Interviewer: The starting design is an antibody Fv against the ribosomal silencing factor RsfS from Gammaproteobacteria.

The target sequence is: MRTEDLLHCTLNDLSDLKAVNVRPIDVRKITPLADYMVIATGNSSRHVRSIAENLITHMKGRMVCPGGIEGDKDDEWVLVDLGDVIVHIMQQRTRDFYNLEKLWAPVYQDQDEEVALA

The starting design is: VH: QVQLVQSGAEVKKPGASVKVSCKAFGYTFSYVFLHWVRQAPGQGLEWVGWIYPIAGNTNYAQKFQGRVTMTRDTSISTAYMELSRLRSDDTAVYYCARPYPHPISFTIWGQGTMVTVSS VL: DIQMTQSPSSVSASVGDRVTIACRASESVYDYLNWYQQRPGKAPQLLIYAASKLASGVPSRFSGSGSGTDFTLTINSLQPEDFATYYCQQMSPDGSTFGGGTKLEIK

Backbone model:
Amino acid sequence: MRTEDLLHCTLNDLSDLKAVNVRPIDVRKITPLADYMVIATGNSSRHVRSIAENLITHMKGRMVCPGGIEGDKDDEWVLVDLGDVIVHIMQQRTRDFYNLEKLWAPVYQDQDEEVALA
Amino acid sequence: QVQLVQSGAEVKKPGASVKVSCKAFGYTFSYVFLHWVRQAPGQGLEWVGWIYPIAGNTNYAQKFQGRVTMTRDTSISTAYMELSRLRSDDTAVYYCARPYPHPISFTIWGQGTMVTVSS
Amino acid sequence: DIQMTQSPSSVSASVGDRVTIACRASESVYDYLNWYQQRPGKAPQLLIYAASKLASGVPSRFSGSGSGTDFTLTINSLQPEDFATYYCQQMSPDGSTFGGGTKLEIK
Repeated sequence: MRTEDLLHCTLNDLSDLKAVNVRPIDVRKITPLADYMVIATGNSSRHVRSIAENLITHMKGRMVCPGGIEGDKDDEWVLVDLGDVIVHIMQQRTRDFYNLEKLWAPVYQDQDEEVALA
Repeated sequence: QVQLVQSGAEVKKPGASVKVSCKAFGYTFSYVFLHWVRQAPGQGLEWVGWIYPIAGNTNYAQKFQGRVTMTRDTSISTAYMELSRLRSDDTAVYYCARPYPHPISFTIWGQGTMVTVSS
Repeated sequence: DIQMTQSPSSVSASVGDRVTIACRASESVYDYLNWYQQRPGKAPQLLIYAASKLASGVPSRFSGSGSGTDFTLTINSLQPEDFATYYCQQMSPDGSTFGGGTKLEIK
């Protein structure tokens, strides 16, 4: 699957499960390991888990072999490795704590992103 | 199995530099923060800083600002901590630690690297 | 910097005892407070995260409580393997600090 198609499918799957504030970040200029990082919020541990499982199930149905899913019983932060797309699904407080969007702002300039993170 | 394996013990003279490595196994190294913590003999734990490997971004404790540099090589899943202008009170065991899946706690620790600074 | 004050600095106790260790932060750290156990010559191991949640594989005789600035680790019915040093830790995006440690020794 091409990267742009994988990203599109990822964003649609996240939207279908009502993930909040979904933000794709192009990381191709930083690392050869992935093309996009996608950050999304679930409103509970159960919601975070459901988003991740739905994404994995749908990608397998598209013949995309996920590299893995990482998380624990509390599921405040689940990482889904889709190869060219890496998905972080977090509860809001975890997302605010690390503020991954701010860490990328100097590399992938977007005036609205920088203002929002400040 | 998830683990962090560190480089071996170092003996240095005051004024030198040391570079400690931390190799990750069994997880997605590039996308998870990695922290460094030290412990002087008979003393408590002291946070040194973190690196976010995919972006290379770092955050250092104020005490170490200007003397510590954290880097990584994502192709071999390895992080590095370099401490310069060593002095005798830098003698400590240096640990790397992973704050995942619980973002506020260190669930996995390296075995530690003893750095001895003596004249 | 947030200072973490841990008390007592050492405790002498017997197998079967209940021990309570306190940790106080100089300002609110909410529930971003962890407890670690460290045996001599070993790396620390996570016991409690988010003030009160047991880490995977930790026996139920360990419990944590508190929020804001005052926190407690309790060990019910001490076992021989519980004699170690215990540290509290606050965690924030801008840095972390540890308590000074509590050494739990056999009486």

How does it sit on the target?

Designer: The structures and outcomes here all come from computation, not experiment. HC and LC mark the binder's heavy and light chains, each numbered sequentially rather than by an antibody scheme.

HC F33, Y52 and I54 cover a largely hydrophobic surface that includes the target's M37, W77, L100, L103 and W104. The third HC loop runs past the target's acidic E70 and D72 and reaches its Y98. LC Y32, M91 and P93 gather around target F97, while LC D31 forms a salt bridge with target R93. The best design at any point is the template for the next mutation.

Interviewer: How does the HC P99L variant bind compared with the starting template?

Designer: It is predicted to bind about as well, so the template stays. In the third HC loop, proline only grazes target Y98, whereas leucine rests against it. HC I54 also trades target M37 for L33, and HC Y100 picks up target G71, with no net benefit.

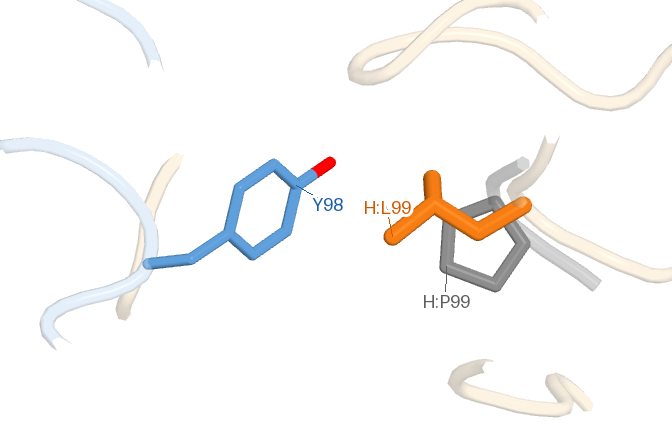
HC P99L is shown beside target Y98, with the old side chain gray, the new one orange and the target blue. Each close-up shows one of several predicted models, with close polar atoms joined by dashes; the text follows the consensus of the predictions, so the two can differ.

Interviewer: Does HC I54Y leave affinity intact?

Designer: No, predicted affinity drops. Isoleucine, in the second HC loop, lies against the target's T31, M37 and W104. The tyrosine variant cannot be placed reliably, so I can only infer that a large ring with a polar tip suits this mostly nonpolar patch poorly.

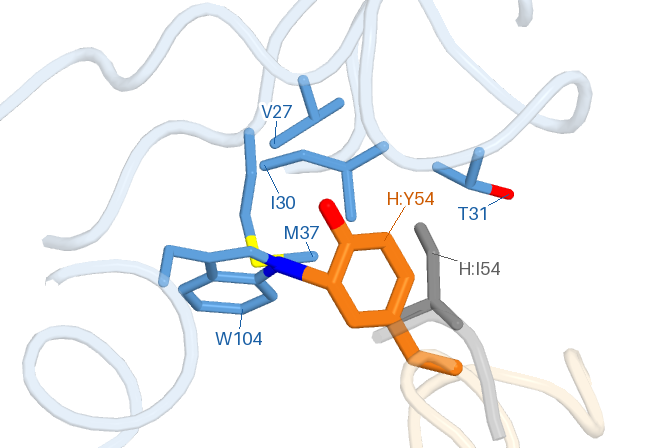
HC I54Y is shown with target V27, I30, T31, M37 and W104.

Interviewer: Is binding enhanced by HC P103N?

Designer: No, it is predicted to diminish. This proline in the third HC loop nestles among target W77, T94 and Y98, and its backbone hydrogen bonds to Y98. No dependable arrangement emerges for asparagine. Being polar and more flexible, it probably sacrifices both the fit against the aromatic rings and the loop's shape.

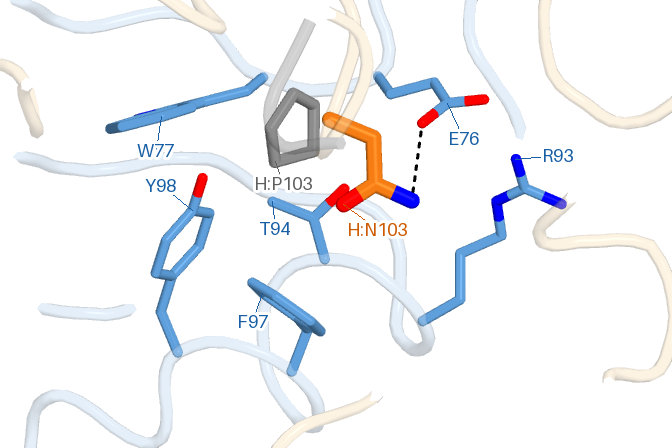
HC P103N is shown with nearby target residues, including W77, T94, F97 and Y98.

Interviewer: Would you expect LC D31F to improve, impair or maintain binding?

Designer: I expect it to impair binding. The aspartate in the first LC loop pairs with target R93, and phenylalanine has no charge to continue that salt bridge. Where the ring would settle is uncertain.

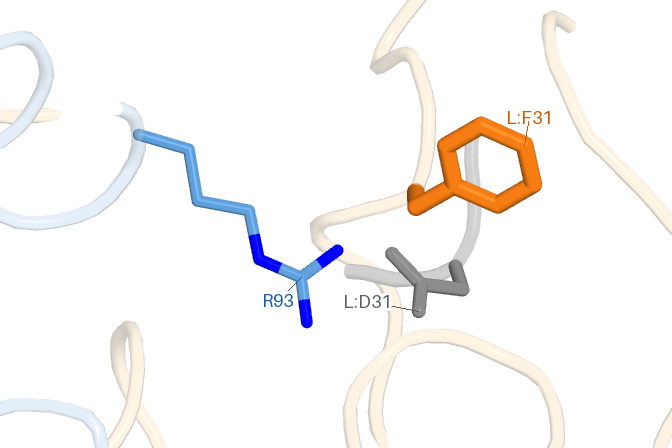
LC D31F is shown with target R93.

Interviewer: How does LC D31V compare with the template?

Designer: It is predicted to bind more weakly, again without a trustworthy structure. Small and large hydrophobic replacements both fall short, which suggests that the lost charge opposite target R93 matters more than size. LC D31 stays.

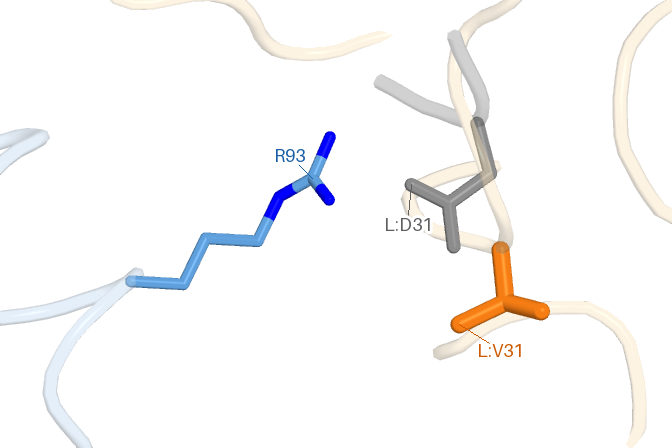
LC D31V is shown with target R93.

Interviewer: Is affinity preserved with HC I54F?

Designer: Yes, computed affinity is about the same, and the template is unchanged. Phenylalanine keeps isoleucine's contacts with target T31, M37 and W104 and extends to V27 and L33. A ring can apparently fit, so the hydroxyl may be tyrosine's problem, but the wider reach earns nothing.

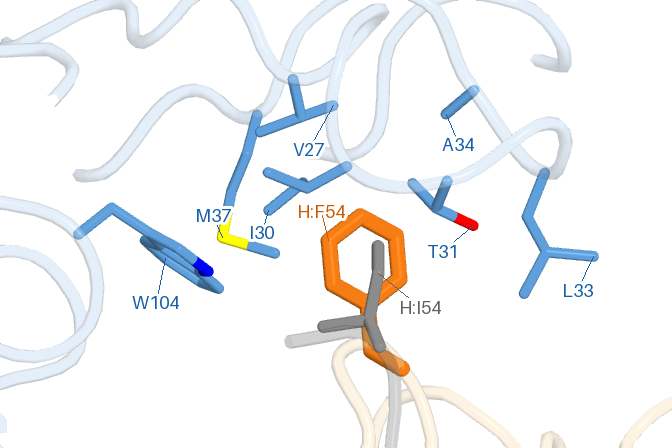
HC I54F is shown with target residues including V27, T31, L33, M37 and W104.

Interviewer: Does HC I54V enhance binding?

Designer: Yes, predicted binding is enhanced, and this variant becomes the template. Valine stays against target T31 and W104 but gives up M37 in this round, so the contacts alone don't explain the gain. Given the phenylalanine and tyrosine results, a compact nonpolar side chain may simply let the loop settle more comfortably.

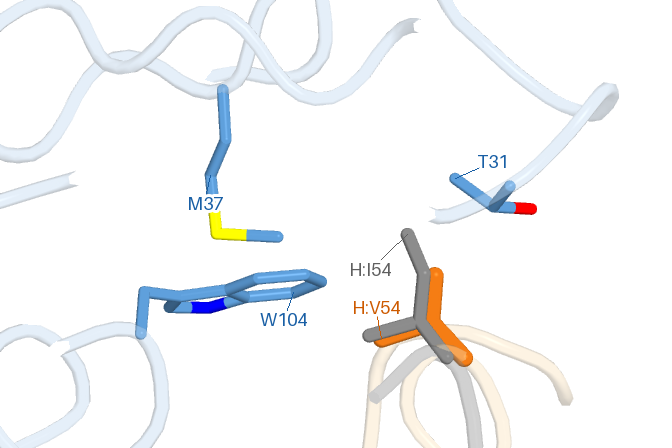
HC I54V is shown with target T31, M37 and W104.

Interviewer: What is your estimate for HC H102D on that template?

Designer: It is predicted to impair binding severely, so histidine stays. In this template, that histidine in the third HC loop leans on target D74. The aspartate variant has no reliable placement, but a negative charge near the target's D72, D74 and D75 would plausibly be repelled.

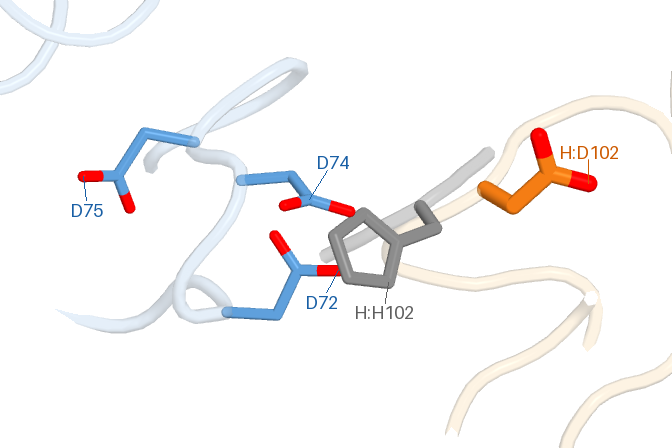
HC H102D is shown with target D72, D74 and D75.

Interviewer: How does the LC P93M variant bind relative to the template?

Designer: It is predicted to bind more tightly and is carried forward. Proline in the third LC loop touches target F97, while methionine reaches both F97 and Y98. Its long, flexible side chain probably suits that aromatic pair. Elsewhere, LC Y49 gains a hydrogen bond to target D74, although HC Y100 loses its hold on target W77 and the L79 backbone, and HC P101 leaves target D75.

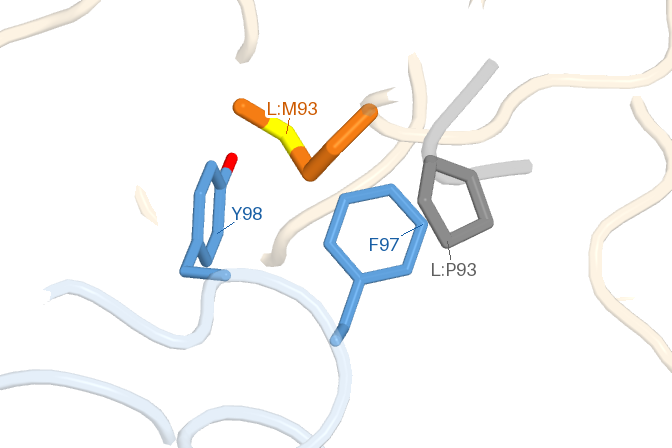
LC P93M is shown with target F97 and Y98.

Interviewer: Does HC T107G leave affinity intact?

Designer: Predicted affinity actually increases, and the mutation joins the template. Neither threonine nor glycine makes lasting contact with the target here, so the effect looks indirect. Glycine may free the third HC loop to adjust: HC P101 now meets target K73 and HC H102 hydrogen bonds to target E76, while HC P103 no longer rests on target Y98.

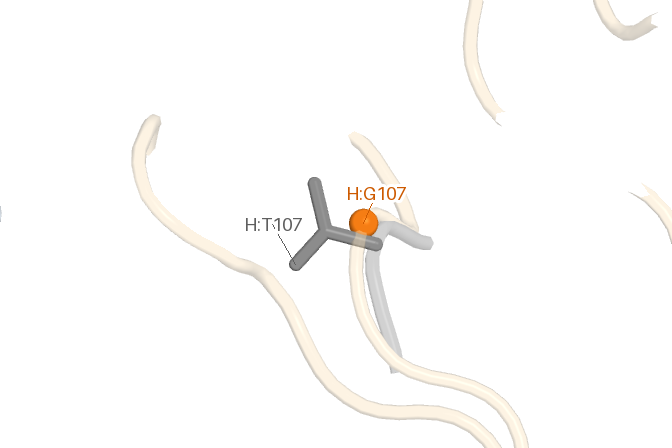
HC T107G is shown with no target residue close enough to be drawn.

Interviewer: Is binding enhanced by HC H102D on this updated template?

Designer: No, predicted binding is essentially unaltered, and histidine stays. Aspartate replaces the hydrogen bond to target E76 with a like charge close to it. New contacts may compensate, including backbone hydrogen bonds from HC T28 to target E70 and from HC P101 to target K73, though some contact with target L100 and L103 is lost. The same mutation is very costly before LC P93M and HC T107G are present, so its effect seems to depend on how the loop sits.

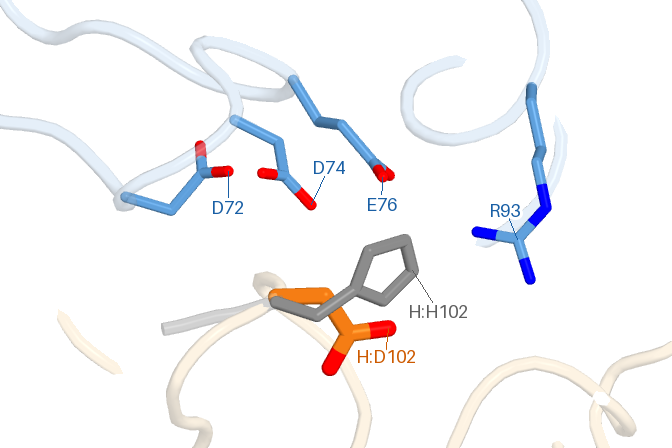
HC H102D is shown with target D72, D74, E76 and R93.

Interviewer: Is HC Y52R likely to improve, impair or maintain binding?

Designer: It is expected to impair binding greatly. Tyrosine in the second HC loop lies against L100 and W104 on a target helix. The arginine variant yields no convincing structure, presumably because it puts a charge on a hydrophobic surface that suits a flat ring.

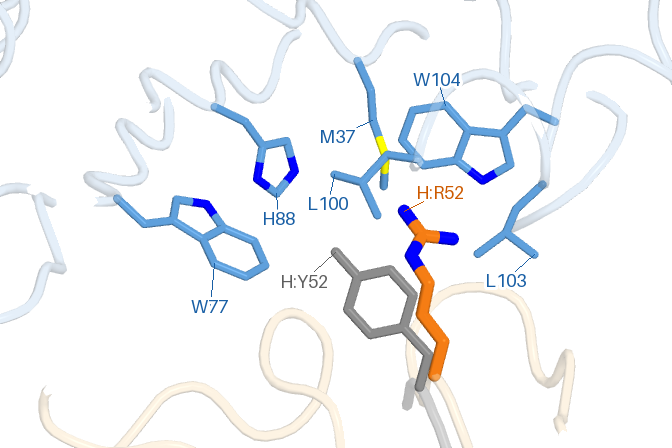
HC Y52R is shown with target residues including W77, L100, L103 and W104.

Interviewer: How does LC Y32D bind compared with the template?

Designer: Far more weakly, by the prediction. Tyrosine in the first LC loop sits against target F97. Aspartate still touches F97 and adds a salt bridge to target R93, and HC T28 and P103 gain contacts too, so the contacts don't account for the drop. Perhaps a short, charged group covers F97 poorly and pays heavily for shedding its water. Tyrosine stays.

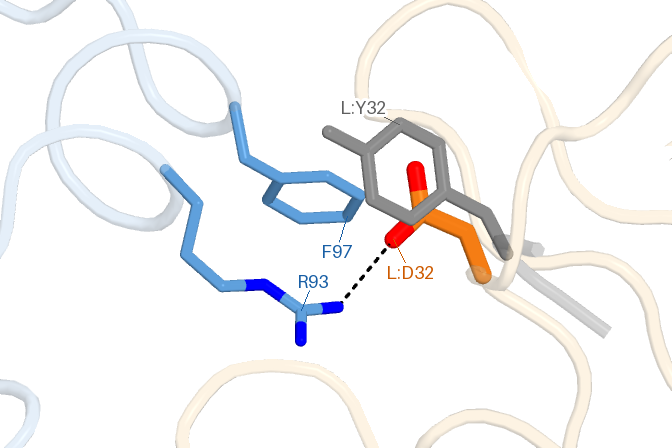
LC Y32D is shown with target R93 and F97.

Interviewer: Does affinity hold with HC P101E?

Designer: It actually rises in the prediction, making this the new template. Proline, in the third HC loop, only rests against target K73. Glutamate keeps that contact and adds a salt bridge and a backbone-to-backbone hydrogen bond with the same lysine. HC T28 also gains a backbone hydrogen bond to target E70, while HC H102 loses its bond to target E76 and HC V54 loses contact with target L33. An acid probably works here because it faces the positive residue in an otherwise acidic target loop.

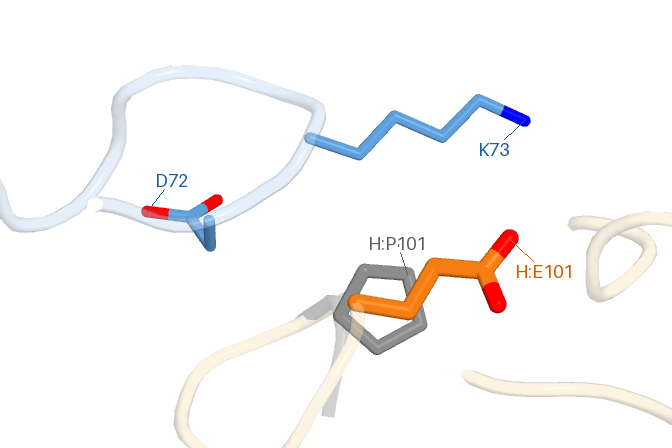
HC P101E is shown with target D72 and K73.

Interviewer: Is binding enhanced by LC S56Q?

Designer: No, modelled binding is essentially unaltered, so serine stays. This position in the second LC loop lies at the rim, and either side chain merely brushes target K73.

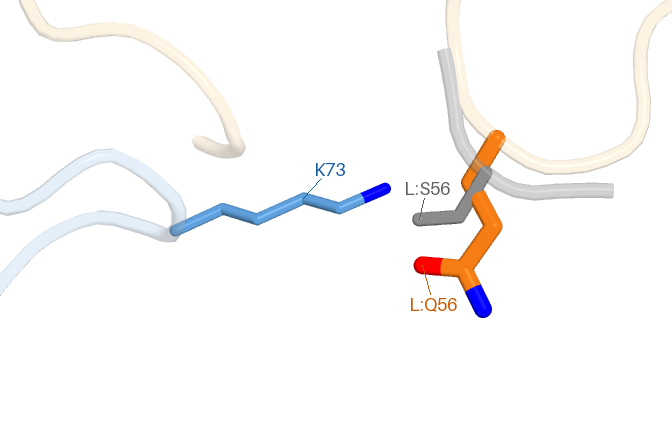
LC S56Q is shown with target K73.

Interviewer: What do you estimate for HC F33V?

Designer: It is predicted to impair binding sharply and is not kept. From the first HC loop, phenylalanine spans target W77, Y98, L100 and L103, whereas valine reaches only Y98. A new contact between LC Y49 and target D74 does not make up for that. Valine is hydrophobic too, but appears too short to fill this space.

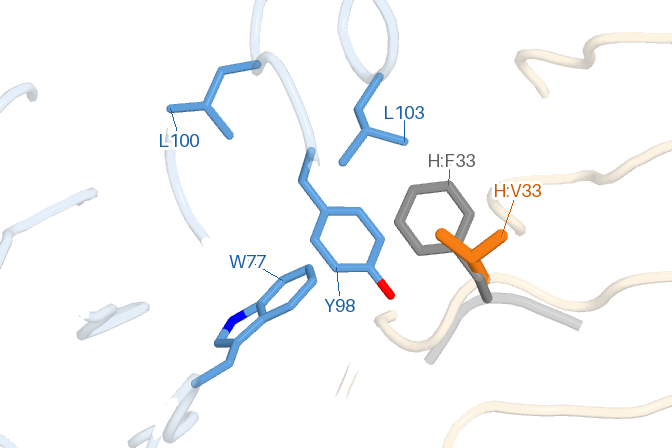
HC F33V is shown with target W77, Y98, L100 and L103.

Interviewer: Which design comes out best overall?

Designer: The one carrying HC I54V/P101E/T107G and LC P93M. It is predicted to bind far better than the start, and its interface is modelled with confidence.

Its sequence is: VH: QVQLVQSGAEVKKPGASVKVSCKAFGYTFSYVFLHWVRQAPGQGLEWVGWIYPVAGNTNYAQKFQGRVTMTRDTSISTAYMELSRLRSDDTAVYYCARPYEHPISFGIWGQGTMVTVSS VL: DIQMTQSPSSVSASVGDRVTIACRASESVYDYLNWYQQRPGKAPQLLIYAASKLASGVPSRFSGSGSGTDFTLTINSLQPEDFATYYCQQMSMDGSTFGGGTKLEIK

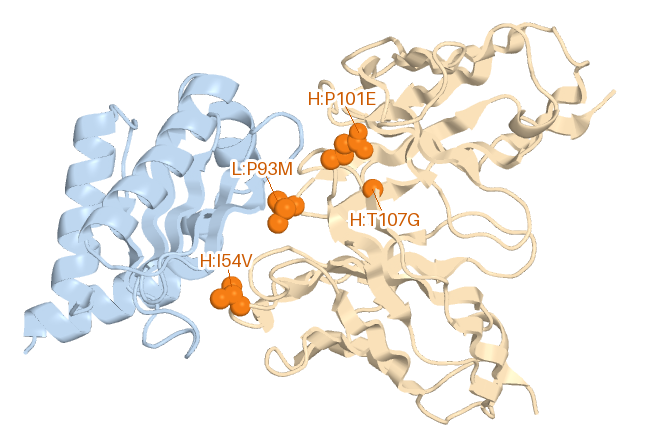
The whole final complex is shown with the target pale blue, the binder pale orange and the side chains that differ from the start as orange spheres.

Interviewer: What does this target want from a binder?

Designer: The predictions favor aromatic rings at HC 33 and 52 over the target's W77, Y98, L100, L103 and W104, with a compact valine at HC 54 and proline at HC 103. Around target F97 and Y98, they favor tyrosine at LC 32 and methionine at LC 93. Acids do well at LC 31, opposite target R93, and at HC 101, opposite target K73. Glycine at HC 107 helps without steady contact, possibly through loop shape.

They disfavor shrinking HC F33, putting a charge in place of HC Y52 or LC Y32, and making LC D31 hydrophobic. Tyrosine at HC 54 and asparagine at HC 103 also fare poorly. Aspartate at HC 102, beside the target's acidic loop, is neutral at best and can be very costly.